# Tuning a helical minibinder against spore germination protein PE

The target was spore germination protein PE from Planococcaceae, possibly a single domain of it. All structures and binding effects here are computed estimates that only experiments could confirm.

Target sequence: MGNMQETINVLRIAMEGEFGRDNSLSFITPAGIYFGKLIAIKEETREPTNADELVPINYSKANFYTRSELKSQDNHFLNDLDFSETILLEDVRFKTGKTVNHIKHAVLNINQIISVQLVANSAIDDVLKNY

Starting binder: SEEAKRLLERIYAVIKEMVKRAFTAAIAQAAQQYNETGDEKELRRSIKSSVKKIVKTTERLVKRAEERVDELDNS

Computed backbone of the complex, before any changes:
Amino acid sequence: MGNMQETINVLRIAMEGEFGRDNSLSFITPAGIYFGKLIAIKEETREPTNADELVPINYSKANFYTRSELKSQDNHFLNDLDFSETILLEDVRFKTGKTVNHIKHAVLNINQIISVQLVANSAIDDVLKNY
Amino acid sequence: SEEAKRLLERIYAVIKEMVKRAFTAAIAQAAQQYNETGDEKELRRSIKSSVKKIVKTTERLVKRAEERVDELDNS
């Protein structure tokens, strides 16, 4: 497990506690900066309960089945392929170039994350303005 | 030779990046179809088929890269 994955695991635990109410995570990627909350790890393969959850949960399910099938192929060239785990975010704002978007869910490949930080919800607008 | 080994390792890296992109596309396509159909059996079947195809294509690319480098090393 790499250092980024370990950092995200620690932050996931923190976000499930008291810090999750007033804080979000920021993720710097080559595509831009994302702000959002992590969906609990046990929720990645659950059945969706409403239409807003359908898209992100189905992507996580497809990812899980794909990783499982690749492992079952037992291909030696690909057995250590960094076929990255994904994280599922909700209440997302992201900035790519000058455009800021607010969407309900986003999926990020952990290998694309350059940095992750805890950010107060009240500070997001200022960070986006200055990014 | 060491030059041939370094060339092969570079080709392997390119193949692995192509394969990562192929899996990302396959996942996105499978998820989109599932969003539209709600058919989990079709989701799993489609994923199994896509993964097998990507793995088989990867095996052919690796074999060809190894043959090409061997030809250069023996000439």
């Amino acid at each position: 497990m790499g250092n980024m994955q370990e950092t995200i695991n620690v932050l996931r635990i923190a976000m499930e506690g008291e810090f999750g109410r007033d804080n979000s995570l920021s993720f710097i990627t080559p595509a831009g900066i994302y702000f959002g909350k992590l969906i609990a790890i046990k929720e990645e393969t659950r059945e969706p309960t409403n239409a807003d959850e359908l898209v992100p949960i189905n992507y996580s399910k497809a990812n899980f089945y794909t990783r499982s099938e690749l492992k079952s192929q037992d291909n030696h060239f690909l057995n250590d392929l960094d076929f990255s785990e994904t994280i599922l975010l909700e209440d997302v704002r992201f900035k790519t170039g000058k455009t800021v978007n607010h969407i309900k869910h986003a999926v990020l490949n952990i290998n694309q994350i350059i940095s992750v930080q805890l950010v107060a919800n009240s500070a997001i607008d200022d960070v986006l303005k200055n990014y | 030779s060491e030059e041939a080994k370094r060339l092969l390792e570079r080709i392997y890296a390119v193949i692995k990046e192509m394969v990562k992109r192929a899996f990302t596309a396959a996942i996105a396509q499978a998820a989109q179809q599932y969003n539209e159909t709600g058919d989990e059996k079709e989701l799993r079947r489609s994923i199994k088929s896509s993964v097998k195809k990507i793995v088989k294509t990867t095996e052919r690319l690796v074999k060809r890269a190894e043959e090409r480098v061997d030809e250069l090393d023996n000439s």

The starting design, a 75-residue minibinder, laid two helices across the target. Binder Phe23, Ile27, Ile47 and Val51 met the helical stretch from target Tyr59 to Leu70, while Tyr12, Ile15, Lys16 and Val19 covered a loop bearing target Phe77, Leu78 and Leu81. Each design was built on and compared with the incumbent, the best so far. Below, residues belong to the binder unless marked as the target's.

## Design 1

Ala31Ser left predicted affinity about unchanged, so the starting design stayed. Like alanine, serine rested against target Tyr59, and it added a hydrogen bond to that residue's backbone. The bond may only have repaid the cost of taking a hydroxyl out of water.

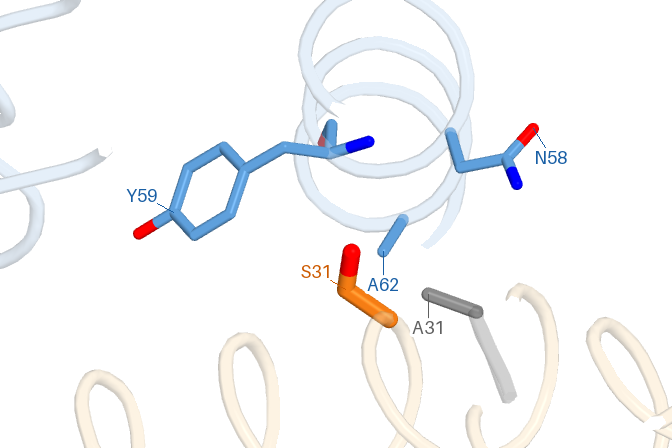
Ala31Ser beside target Asn58, Tyr59 and Ala62, with the old side chain gray, the new one orange and target residues blue. Only one of the repeated predictions is pictured each time, with dashes for its possible hydrogen bonds; only those that persist from model to model count as bonds in the text.

## Design 2

Arg44Ile + Val51Ile was disfavored by the calculation. On the second helix, Ile44 still met target Tyr65. Ile51 kept target Thr66 and Glu69 but lost Leu70, and Phe23 slipped off target Thr66. Central packing may have loosened, though neither swap could be singled out.

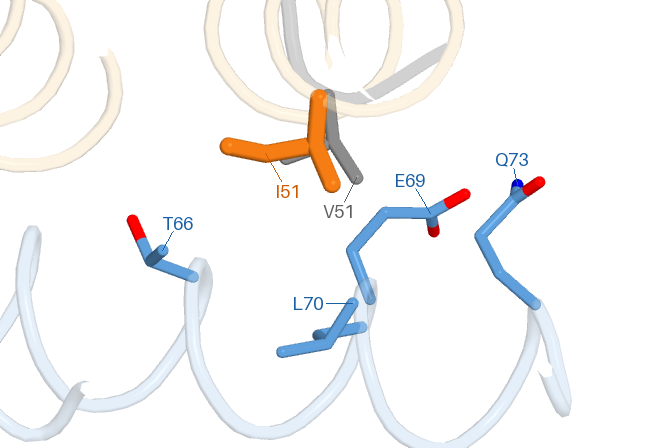
Val51Ile with target Thr66, Glu69, Leu70 and Gln73.

## Design 3

Tyr12Lys + Leu43Phe scored level with the incumbent and was not kept. Lys12 still lay against target Phe77, while the larger Phe43 added target Ala62 to its contacts with Lys61 and Tyr65. The hydrogen bond to target Tyr65 passed from Glu40 to Arg44, suggesting rearrangement without net benefit.

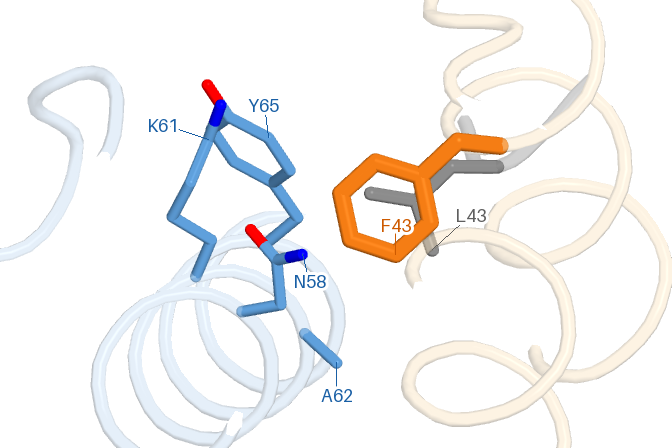
Leu43Phe with target Lys61, Ala62 and Tyr65.

## Design 4

With Lys16Arg + Thr24Asn + Tyr34Leu, predicted affinity was higher, and this became the incumbent. Arg16 added a hydrogen bond to the backbone of target Phe77. Where threonine had only grazed target Tyr59, Asn24 hydrogen-bonded to target Thr86 and the Phe83 backbone. Leu34 preserved the contacts with target Asn58 and Lys61.

The new polar bonds plausibly outweighed Glu17 approaching the like-charged target Glu85, but the credit could not be divided among the swaps.

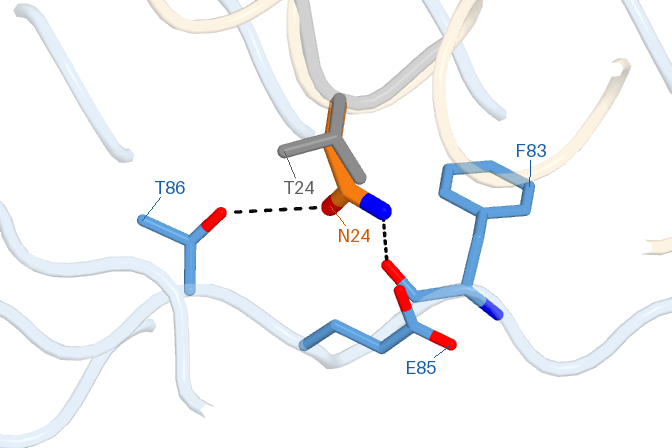
Thr24Asn with target Phe83, Glu85 and Thr86, the old binder overlaid on the new pose.

## Design 5

Val55Pro scored far below the incumbent. Valine had rested on target Gln73 and Asn75, whereas proline met target Leu78, which Thr58 no longer reached. Asn24 also lost its bond to the target Phe83 backbone. Proline lacks the amide hydrogen a helix needs, so it probably distorted the second helix.

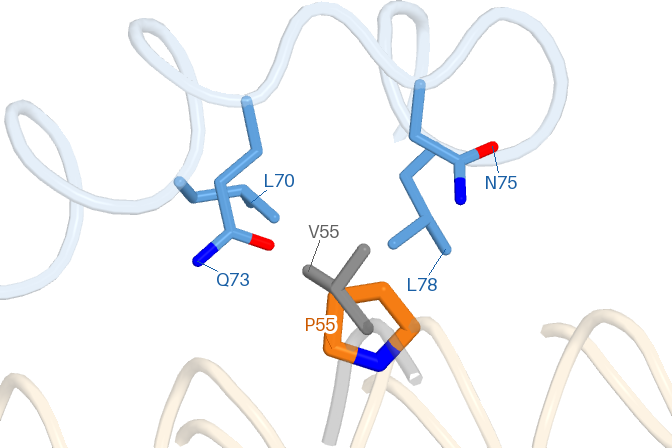
Val55Pro with target Gln73, Asn75 and Leu78.

## Design 6

The calculation disfavored Ile15Lys + Lys20Arg. Arg20 kept lysine's contacts and added a hydrogen bond to the backbone of target Asp82, and Lys15 still touched target Phe77. The contacts did not explain the drop, though a charge may suit that aromatic ring less than isoleucine did.

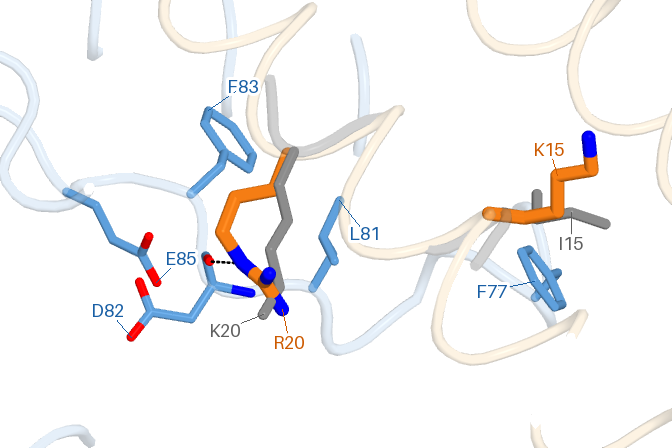
Lys20Arg and Ile15Lys with target Phe77, Leu81, Asp82 and Phe83.

## Design 7

Predicted affinity was lower for Ile15Thr + Lys20Met + Arg44Ala. Thr15 offered target Phe77 a smaller, more polar surface, and Ala44 was too short to hold target Tyr65. Met20 traded target Asp82 for Asn109 and Gln112. Val19 also left target Leu81, and Asn24 lost its backbone bond, so several losses may have combined.

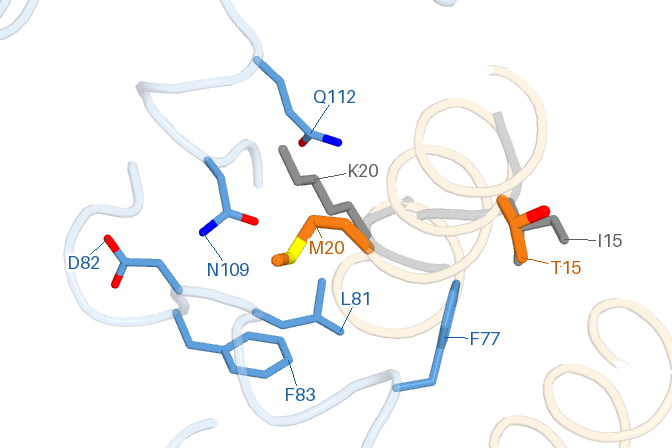
Lys20Met and Ile15Thr with target Phe77, Asp82, Asn109 and Gln112, the old binder overlaid on the new pose.

## Design 8

Asn24Tyr scored below the incumbent. Tyrosine still touched target Phe83 but gave up the hydrogen bonds to its backbone and to target Thr86. Neighboring Val19 and Lys20 lost contacts too. This lone swap suggested that a compact amide fits the target's loop-to-strand junction better than a bulky ring.

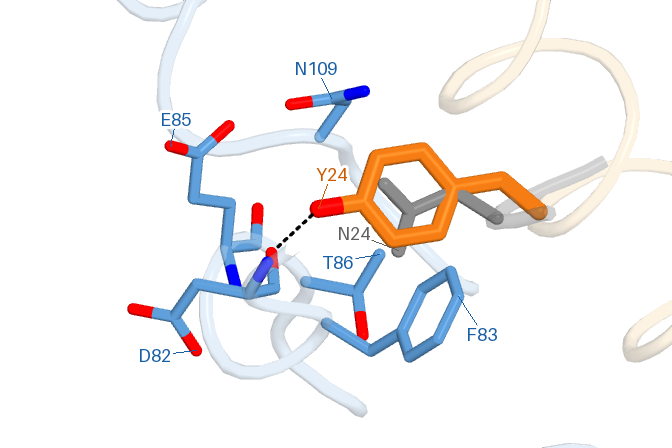
Asn24Tyr with target Phe83, Glu85 and Thr86.

## Design 9

Arg16Phe + Val51Leu was strongly disfavored by the calculation. No reliable binding arrangement emerged, so new contacts could not be read. Phenylalanine cannot make arginine's hydrogen bond to the target Phe77 backbone, and leucine might fit poorly among target Thr66, Glu69 and Leu70. Either could have been responsible.

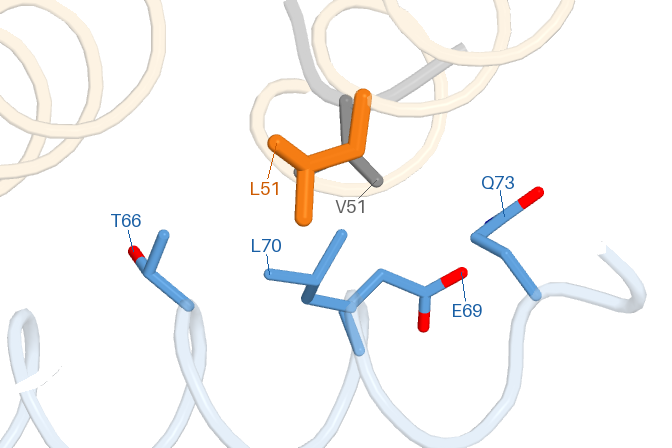
Val51Leu with target Thr66, Glu69 and Leu70.

## Design 10

Ile27Phe was favored by the calculation and became the incumbent. Midway along the first helix, the ring kept target Tyr59, Ala62 and Asn63 and reached target Ile41 and Thr86, while giving up Thr66 and Phe83. Arg16, Val19 and Val51 each shed some packing. The broad aromatic side chain apparently filled this pocket well enough to offset those losses.

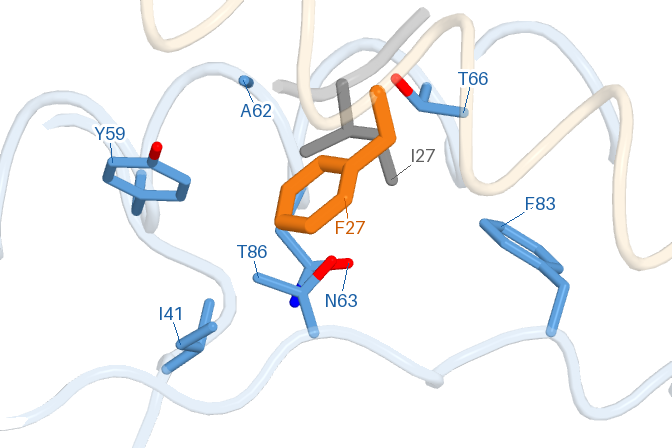
Ile27Phe with target Ile41, Tyr59, Ala62, Asn63 and Thr86.

## Design 11

Phe23Leu + Leu43Met scored above the incumbent and replaced it. The smaller Leu23 kept target Leu70 and Phe83 but released Leu78 and Leu81, while Met43 met target Ala62 and Tyr65 as leucine had. Packing returned between Val19 and target Leu81, Phe27 and target Thr66, and Val51 and target Leu70. Less bulk beside Phe27 may have let the helices settle, although neither swap was tested alone.

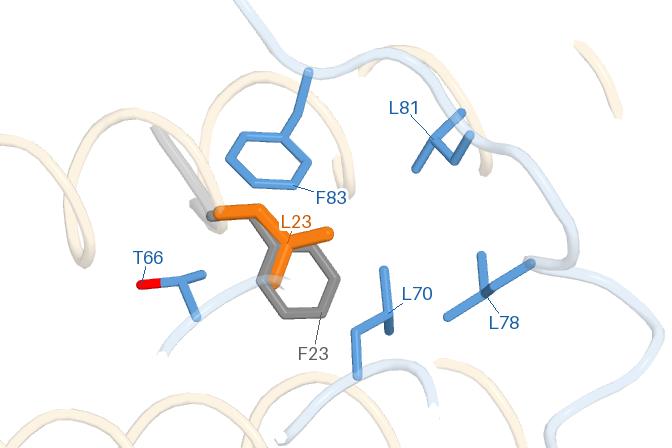
Phe23Leu with target Leu70, Leu78, Leu81 and Phe83.

## Design 12

Tyr12Ser made little difference to predicted affinity, and the incumbent stood. Even serine still touched target Phe77. Together with the earlier lysine, this suggested that an aromatic ring contributes little at this edge of the interface.

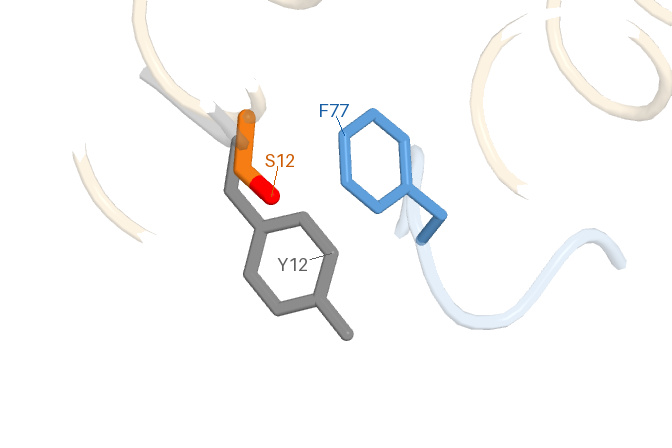
Tyr12Ser beside target Phe77.

## Design 13

For Lys20Trp + Lys52Ser + Val55Thr, predicted affinity was much lower. Trp20 left target Phe83 for Leu108, Asn109 and Gln112. Meanwhile, Val19 lost target Leu81 and Asn24 its hydrogen bond to target Thr86. Position 52 remained marginal, and Thr55 kept valine's partners. The bulky indole may have displaced the first helix, though the other swaps could have contributed.

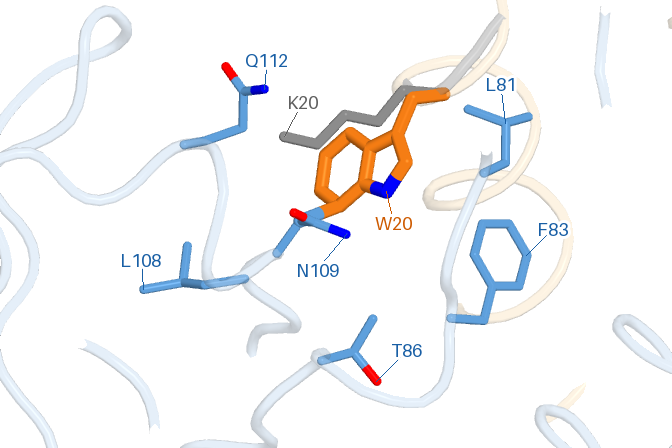
Lys20Trp with target Phe83, Leu108, Asn109 and Gln112, the old binder overlaid on the new pose.

## Design 14

Phe27Lys + Ile47Met fell far below the incumbent in the calculation. The model found no dependable placement for the binder. Lysine would put a charge in the pocket the ring had filled, a likely penalty, while flexible methionine might replace isoleucine poorly against target Ala62, Tyr65 and Thr66.

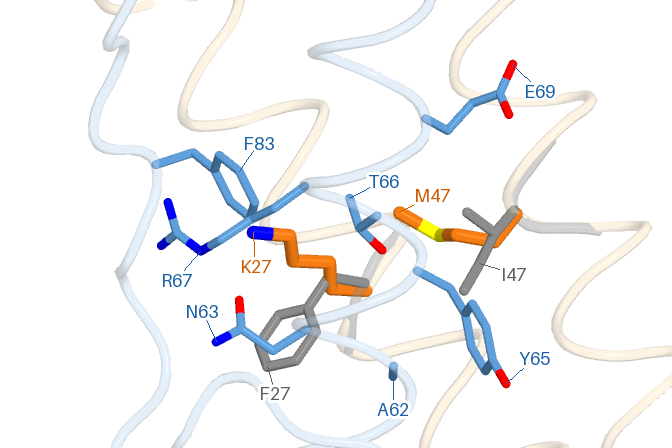
Phe27Lys and Ile47Met with target Ala62, Asn63, Tyr65 and Thr66, the variant overlaid on the earlier design's pose.

## Design 15

Val51Ile, now alone, was neither favored nor disfavored by the calculation, so valine stayed. Isoleucine kept target Glu69 and Leu70. Elsewhere, Arg21 gained a salt bridge to target Glu85 and Ile47 lost target Ala62. This tolerance cast suspicion on Arg44Ile in design 2, although the surrounding binder had since changed.

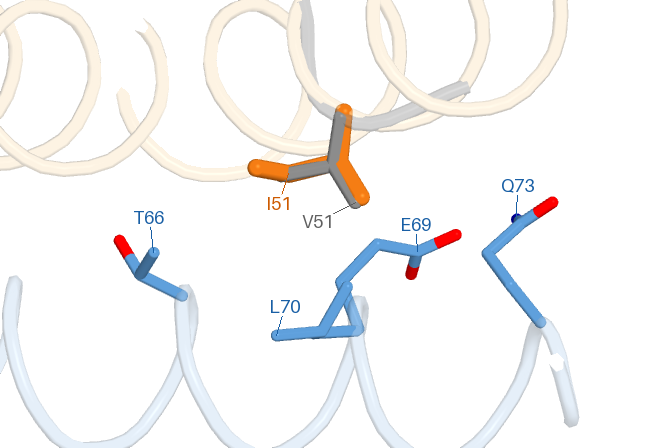
Val51Ile with target Thr66, Glu69, Leu70 and Gln73.

## Design 16

The calculation strongly disfavored Glu17Ser + Phe27Pro. Position 17 had no lasting target contact before or after. Pro27 retained target Ala62, Asn63 and Thr66 but lost Ile41, Tyr59, Phe83 and Thr86, and Asn24 came away from target Glu85. An underfilled pocket and a strained helix were the likeliest causes.

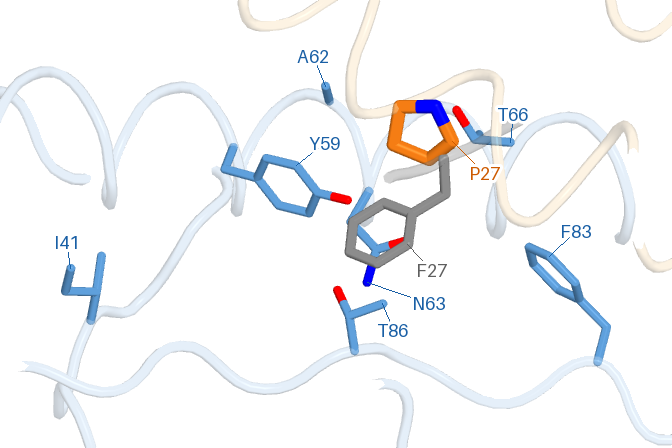
Phe27Pro with target Ile41, Tyr59, Ala62, Phe83 and Thr86.

## Design 17

Tyr12Ala + Asn24Arg + Val62Tyr scored below the incumbent. Ala12 only brushed target Phe77, and Tyr62 lost valine's contact with it. Arg24 formed a salt bridge with target Glu85 and a hydrogen bond to the target Asp82 backbone, but abandoned asparagine's bonds to target Thr86. Lys20 and Leu23 both left target Phe83. The new polar contacts apparently could not make up for these combined losses.

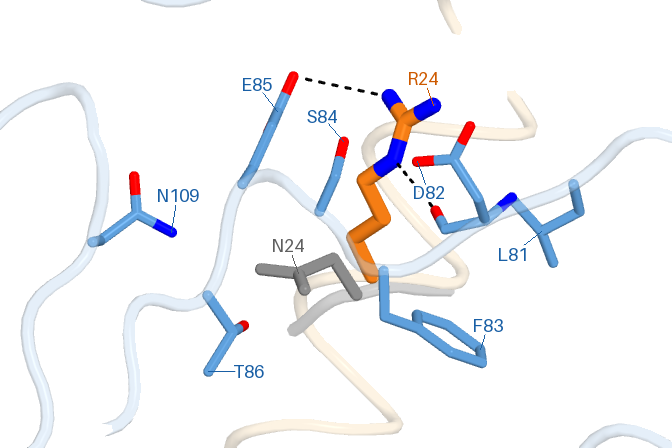
Asn24Arg with target Asp82, Phe83, Glu85 and Thr86.

## The final binder

Design 11 was the best overall, carrying Lys16Arg + Phe23Leu + Thr24Asn + Ile27Phe + Tyr34Leu + Leu43Met. Its predicted affinity was much higher than the starting design's, and its interface was modelled with confidence.

Final sequence: SEEAKRLLERIYAVIREMVKRALNAAFAQAAQQLNETGDEKEMRRSIKSSVKKIVKTTERLVKRAEERVDELDNS

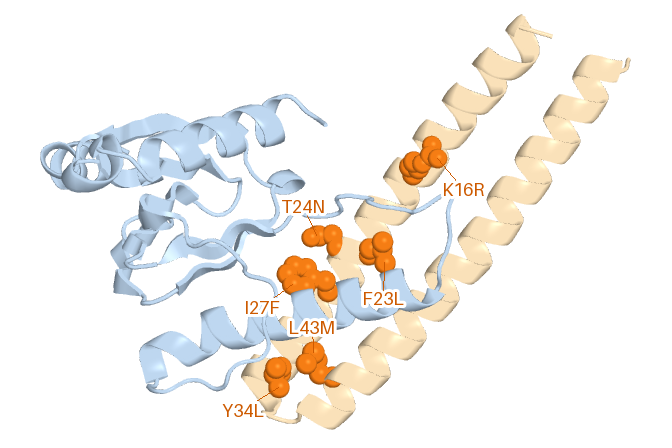
The final complex, with the target pale blue, the binder pale orange and side chains changed from the start as orange spheres.

## What this target wants

The predictions favor an aromatic anchor at binder position 27, among target Ile41, Tyr59, Ala62 and Phe83, and a compact amide at 24 that hydrogen-bonds around target Thr86. These have the clearest support from single swaps. Arg16, Leu23, Leu34 and Met43 were favored only in combinations.

Around that center, the preferred designs kept nonpolar Ile15, Val19 and Val62 on the target's Phe77 loop, and Ile47, Val51 and Val55 along its helical stretch. Isoleucine was tolerated at 51, as was serine at 12 or 31.

The calculations argue against proline within the helices and tyrosine at 24. With less certainty, since other swaps came along, they discourage charge at 27, polar residues at 15, and replacing Lys20 or Arg44. An added hydrogen bond or salt bridge did not by itself ensure higher predicted affinity.